# A nanobody against a YdhG-like protein

The target, a YdhG-like domain-containing protein from Micrococcaceae: MSVKQPAMSPSEMPVAEVLSRAPGTRRDEAEQLLALFQEITGLPPVVWAERIIGFGDYEYRYDSGHSGHAPLMAFAPGSAKHTIYLQSDFAVKWPELLGALGPHKASKACLYLGRLSKVNLEALRELLAASYALALTEAGQ

The starting binder, a nanobody: DVQLVESGGGLVQPGGSLRLSCAASESISILWTMAWYRQGPGEQRELVAVILPFDETKYADSVKGRFTISRDNAKNMVYLLMSNLRPEDTAVYYCNRIGNRPWGQGTQVTVSS

Backbone model:
Amino acid sequence: MSVKQPAMSPSEMPVAEVLSRAPGTRRDEAEQLLALFQEITGLPPVVWAERIIGFGDYEYRYDSGHSGHAPLMAFAPGSAKHTIYLQSDFAVKWPELLGALGPHKASKACLYLGRLSKVNLEALRELLAASYALALTEAGQ
Amino acid sequence: DVQLVESGGGLVQPGGSLRLSCAASESISILWTMAWYRQGPGEQRELVAVILPFDETKYADSVKGRFTISRDNAKNMVYLLMSNLRPEDTAVYYCNRIGNRPWGQGTQVTVSS
Repeated sequence: MSVKQPAMSPSEMPVAEVLSRAPGTRRDEAEQLLALFQEITGLPPVVWAERIIGFGDYEYRYDSGHSGHAPLMAFAPGSAKHTIYLQSDFAVKWPELLGALGPHKASKACLYLGRLSKVNLEALRELLAASYALALTEAGQ
Repeated sequence: DVQLVESGGGLVQPGGSLRLSCAASESISILWTMAWYRQGPGEQRELVAVILPFDETKYADSVKGRFTISRDNAKNMVYLLMSNLRPEDTAVYYCNRIGNRPWGQGTQVTVSS
């Protein structure tokens, strides 16, 4: 972290290009996540940072006058795992949903999933719904 | 998909109170996220209140301290208790489960002196 990270912005990159990078069954899983995120948010997907499929767009400002944009909820498909970007401290906020989810790893704002076939999709659906609803209220939406 | 039916709207004076009701077509899970929205004339539908898994609640800044969302899962009901109503609260109010495709017809709330 020796340099400032650049502000993220939405792009016109096709979602299909990001999905095509996931090999084999990972692509099918990425398409399942895409459909689920669209169902929960009712929003069109937009590519961020050439690899993140985001939903919604909100502006934030720092005291320095610097501003940026971020999606309200997003995921990045991958070959070894899928990364889901959720509200900070989601695992502390909704421990019962995490307990029902099946195999996963969690950080402060990221959920990591291996095989979706091992994940309780109803628990995932409700976790996404709760995180999205919270994001909406905090973004002033 | 869950069907929602809103009721309890009406005409009220500024400072008044109303309780809106929302009947769901099936039992409401404690794990579901349910929400109330409103839509004023010529405006987009906006989130007003949300009840998260295990009944944690959050509110839009414009209604904090005045509105309370609650639910009775055994009765398939979601409620919005509105107090200290203002003319700016005039709208059609809708209830839904987050991610659910169909919307109810809504219930009209009009705050006018």

The site is mostly helical. The target's A129, A130, A133 and L134 form a nonpolar surface, with E126 toward one end and L136 and T137 toward the other. Target W94, E96 and L97 lie alongside.

Numbering runs sequentially along each chain, not by an antibody scheme. All structures and changes in binding here are predictions, not measurements. Each trial makes replacements in the binder and is compared with the baseline, the best design up to that point.

## The CDR2 flank and CDR3

Q: Would E56→S be a step backward for this binder?

A: No, it is a predicted step forward, and S56 enters the baseline. In CDR2, E56 only grazes target W94, and serine makes no lasting contact. The contacts do not explain the gain, though shedding a negative charge may help at a site bearing several glutamates.

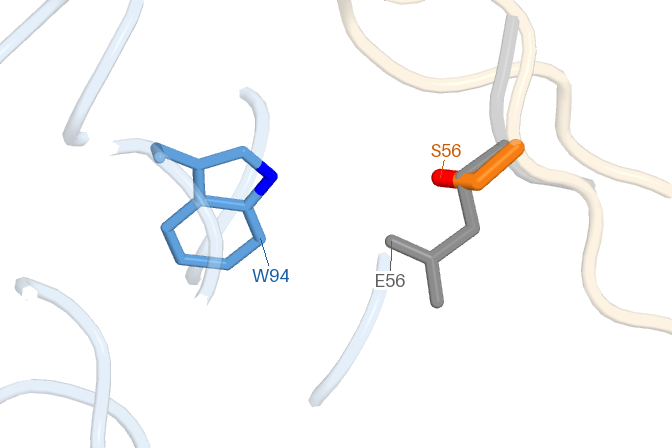
E56→S near target W94, with the old side chain gray, the new one orange and target residues blue. These views use one predicted model apiece and draw its polar contacts as dashes; a bond that most other predictions lack is treated as absent in the text.

Q: Is my colleague right that G99→S binds the target more poorly than the baseline?

A: Yes, the prediction agrees with your colleague. Like glycine, serine at this CDR3 position just brushes target E39 and I40. Binder W32 gains packing against target E126, so the contacts give no reason for the loss. The loop may need glycine's backbone freedom.

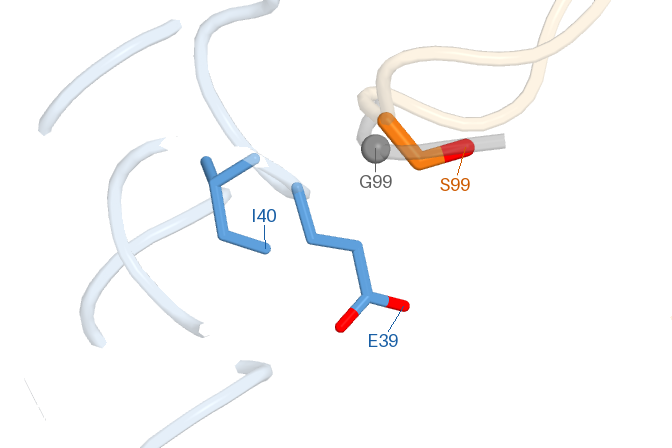
G99→S beside target E39 and I40.

## Facing target A130 and A133

Q: If L52→E went into the binder, would the complex be more or less stable?

A: Much less stable, by prediction. L52 in CDR2 rests on target A130, whereas the glutamate variant cannot be placed on the target with confidence. A charged group probably pays heavily for giving up water against this nonpolar surface.

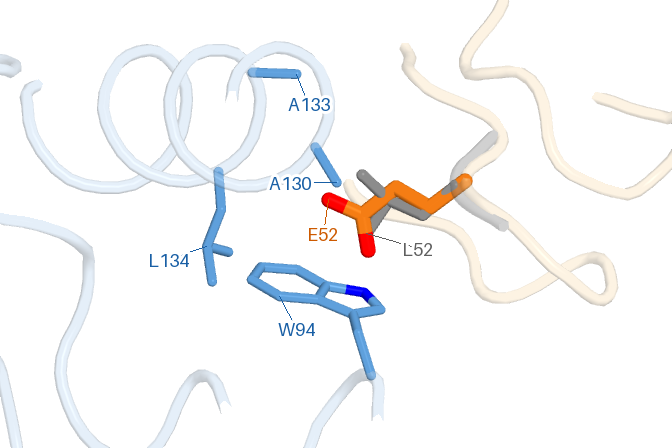
L52→E, drawn on the baseline's pose, with target W94, A130, A133 and L134.

Q: In what direction, if any, would W32→N + V50→Q move binding?

A: Sharply downward, in the prediction. W32 in CDR1 lightly touches target E126, and V50 in CDR2 skims target A133 and T137. With both turned into polar amides, no reliable binding arrangement emerges. Their nonpolar bulk may support the loops, but either replacement could be responsible.

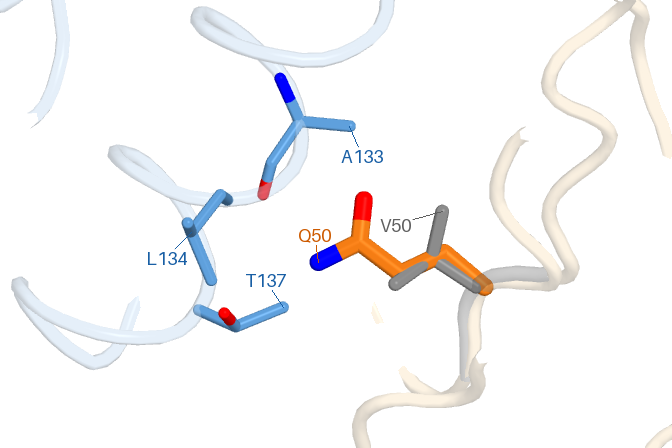
V50→Q, drawn on the baseline's pose, with target A133, L134 and T137.

## CDR3 beside target I40

Q: Imagine a binder that differs from the baseline only by G99→A. How would its affinity compare?

A: Its predicted affinity is lower. The added methyl group turns glycine's faint contact with target E39 and I40 into packing against I40. Even this small, nonpolar addition brings a loss, which again suggests that the loop favors glycine.

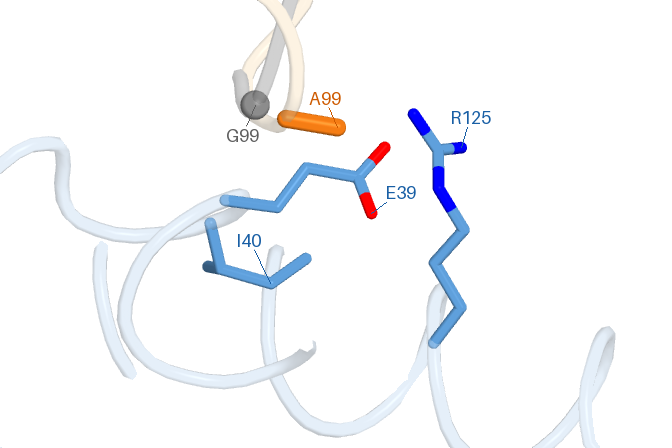
G99→A with target E39, I40 and R125.

Q: Does G99→F bring about stronger binding than the baseline's?

A: No, predicted binding weakens. The ring reaches much further than glycine, lying against target I40, R125 and A129. Polar, small and aromatic side chains have now all fallen short, so the cost plausibly lies in loop shape or crowding. G99 stays.

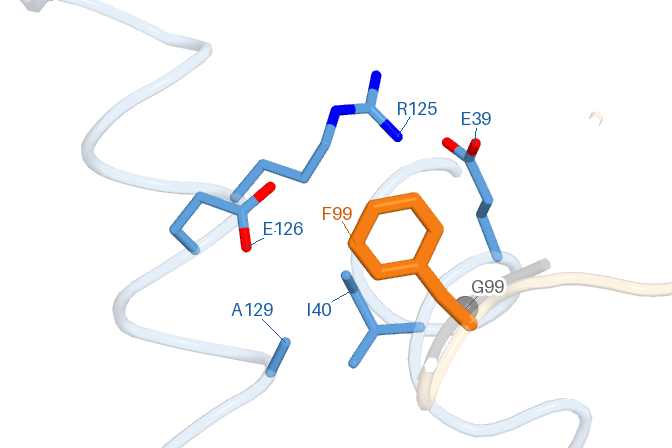
G99→F with target E39, I40, R125, E126 and A129.

## CDR1 and CDR2 on the nonpolar surface

Q: Would L31→F + L52→F set this binder back?

A: No, the pair is a predicted advance, and both join the baseline. In CDR1, F31 keeps leucine's contact with target L97 and adds E96. F52 spreads from target A130 alone to W94, A130, A133 and L134. Binder K58 also gains a salt bridge to target E138. Broad rings seem suited to covering a helix face of small alanines, though neither replacement can be credited separately.

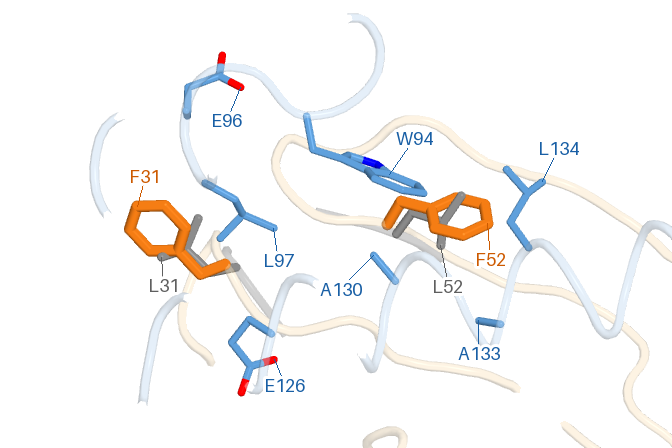
L31→F + L52→F with target W94, E96, L97, A130, A133 and L134.

Q: A colleague expects V50→I to bind more poorly than the baseline. Do you agree?

A: Yes, its computed binding is weaker. Valine sits lightly against target A133 and T137, and isoleucine presses on both. The extra carbon may overfill the space and disturb neighboring contacts, so V50 stays.

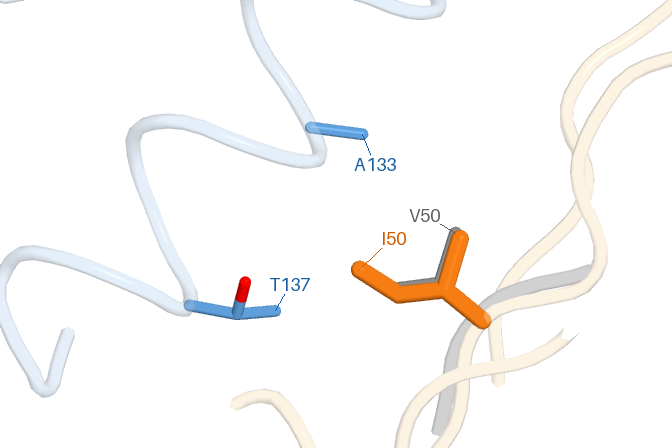
V50→I facing target A133 and T137.

## The CDR2 tip and the charged contacts

Q: With F54→Y + R97→I, would the complex be more or less stable?

A: It is predicted to be far less stable. In CDR2, Y54 leans on target E96 just as phenylalanine does. In CDR3, I97 loses arginine's salt bridge to target E126 and finds no lasting contact. That lost charge pair is the likelier cause, although the trial does not separate the two replacements.

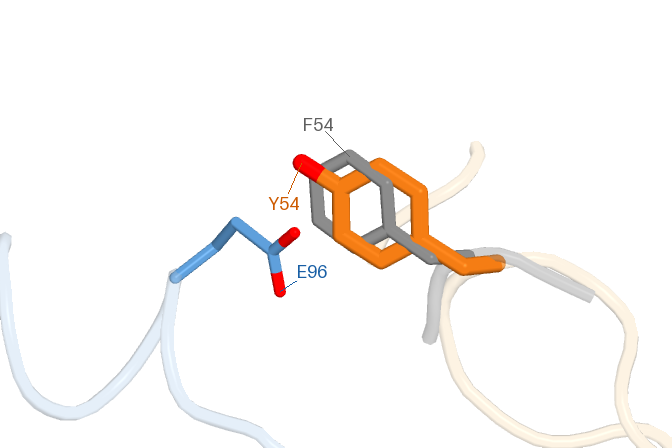
F54→Y beside target E96.

Q: Which way, if at all, would F54→L move binding?

A: Predicted binding stays put, and the baseline keeps F54. Leucine lies against target E96 as the ring does, suggesting that this contact needs some nonpolar bulk but not necessarily an aromatic group.

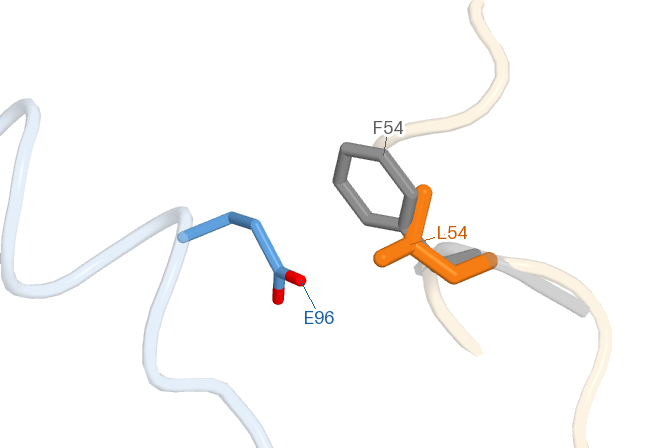
F54→L beside target E96.

Q: Suppose the only difference from the baseline is P53→Y. How would affinity compare?

A: Modelled affinity is much lower. This CDR2 proline nestles against target W94, L97 and A130. Tyrosine keeps the first two and adds packing and a hydrogen bond with target E96, but leaves A130. Binder F31 also loses target L97. A compact, rigid proline probably shapes the loop and leaves room for its neighbors.

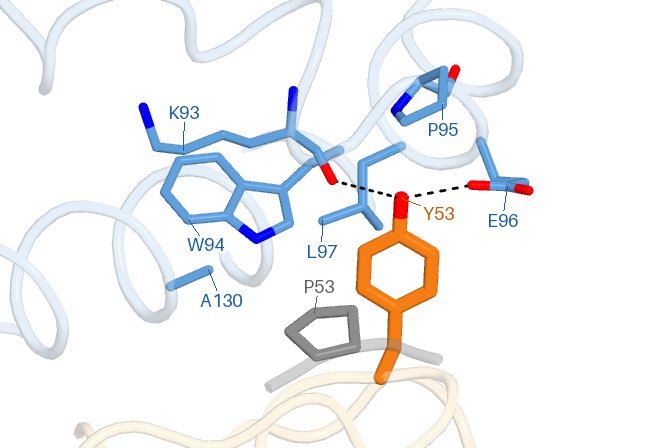
P53→Y with target W94, E96, L97 and A130.

Q: Does S56→E + K58→N strengthen binding over the baseline?

A: No, it is predicted to weaken. Neither residue at binder position 56 holds a contact. K58, also in CDR2, lays its long chain across target L134 and T137 and pairs with E138, while asparagine offers just a hydrogen bond to T137. Binder P53 also loses target W94. Both replacements may contribute, since E56 already trails serine in the first trial.

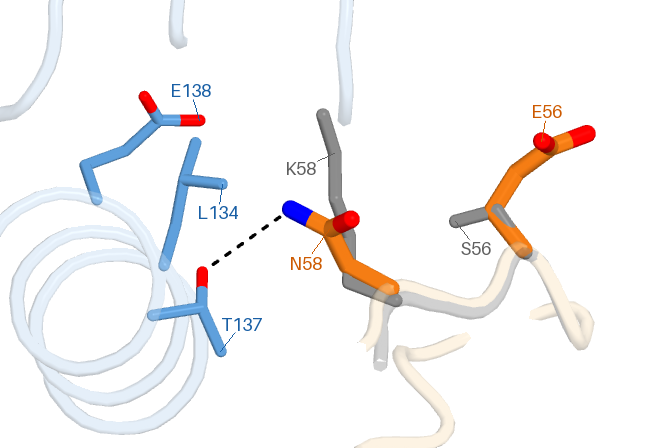
S56→E + K58→N with target L134, T137 and E138.

## CDR3 on the helix, and the CDR1 edge

Q: Would I98→L be a step backward?

A: Yes, predicted binding worsens greatly. Both side chains at this CDR3 position sit against target A129 and A133, so the contacts do not account for the drop. Isoleucine branches closer to the backbone, and that shape may matter for fitting the helix or holding the loop.

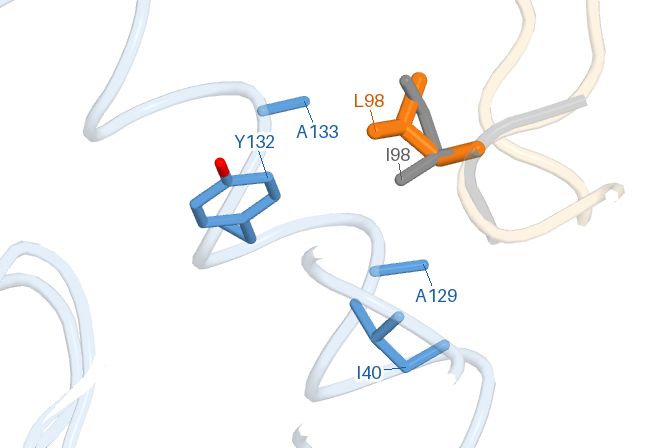
I98→L with target I40, A129, Y132 and A133.

Q: Is it true, as my colleague thinks, that R97→K binds more poorly than the baseline?

A: No, predicted binding is comparable, and R97 remains. Lysine preserves the salt bridge to target E126. Together with the loss in the trial containing R97→I, this suggests that positive charge matters more here than which side chain supplies it.

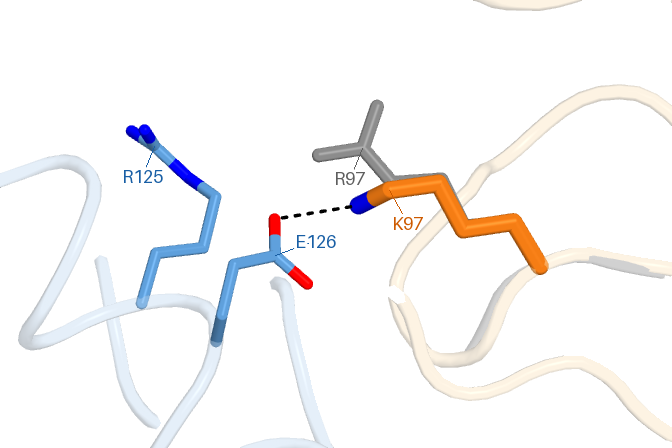
R97→K beside target R125 and E126.

Q: If I30→R went into the binder, would the complex gain or lose stability?

A: It gains predicted stability, and R30 enters the baseline. Neither side chain at this CDR1 position has a lasting target contact, so direct interactions offer no explanation. Arginine may suit an exposed position better, or be weakly attracted to the site's glutamates from a distance.

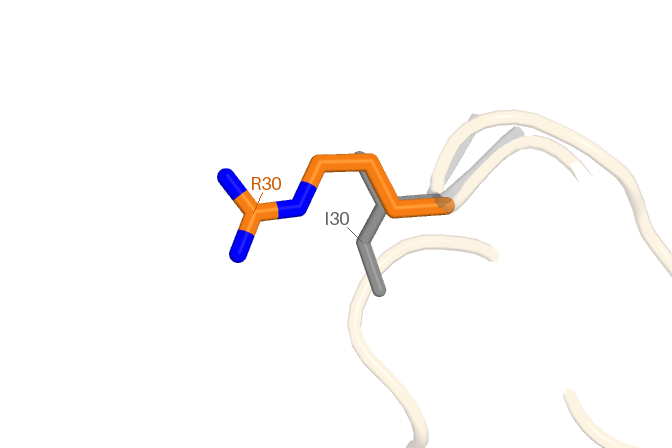
I30→R, with no target residue close enough to be drawn.

## What this target wants from a binder

The best design carries I30→R + L31→F + L52→F + E56→S. It is predicted to bind far better than the start, with a confidently modelled interface.

Its sequence: DVQLVESGGGLVQPGGSLRLSCAASESISRFWTMAWYRQGPGEQRELVAVIFPFDSTKYADSVKGRFTISRDNAKNMVYLLMSNLRPEDTAVYYCNRIGNRPWGQGTQVTVSS

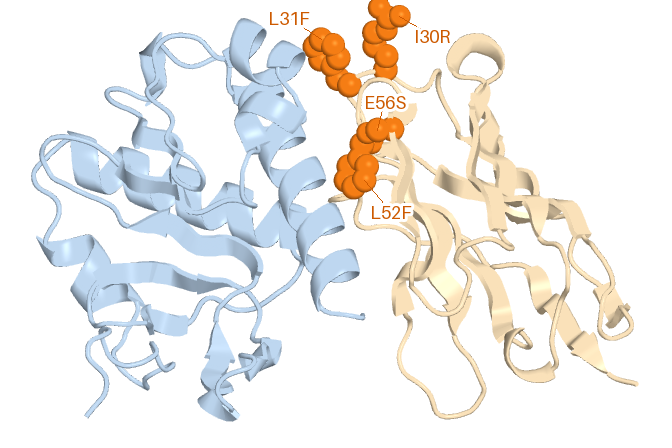
The whole final complex, with the target pale blue, the binder pale orange and side chains that differ from the start as orange spheres.

The predictions favor a closely fitted nonpolar center. Binder F52 covers target W94, A130, A133 and L134, and F31, introduced with it, meets target L97. Shape matters around them: proline at binder position 53 against target L97 and A130, valine at 50 against A133, and isoleucine at 98 against A129 and A133. Binder position 54 accepts phenylalanine or leucine. Binder T33 and framework L47 touch target A130 and L136 but are untested.

At the ends of this patch, the predictions favor positive side chains. Arginine or lysine at binder position 97 pairs with target E126, although R97 also lies near the like-charged target R125. Binder K58 pairs with target E138. Away from direct contact, the binder does better with serine than glutamate at 56, and with arginine than isoleucine at 30.

The predictions disfavor glutamate at binder position 52, the polar pair N32 and Q50, extra bulk at 50 or 53, leucine at 98, and every tested alternative to G99. Both variants that give up a salt bridge also fare worse, though each carries a second replacement. On this surface, added contacts alone are a poor guide to predicted binding.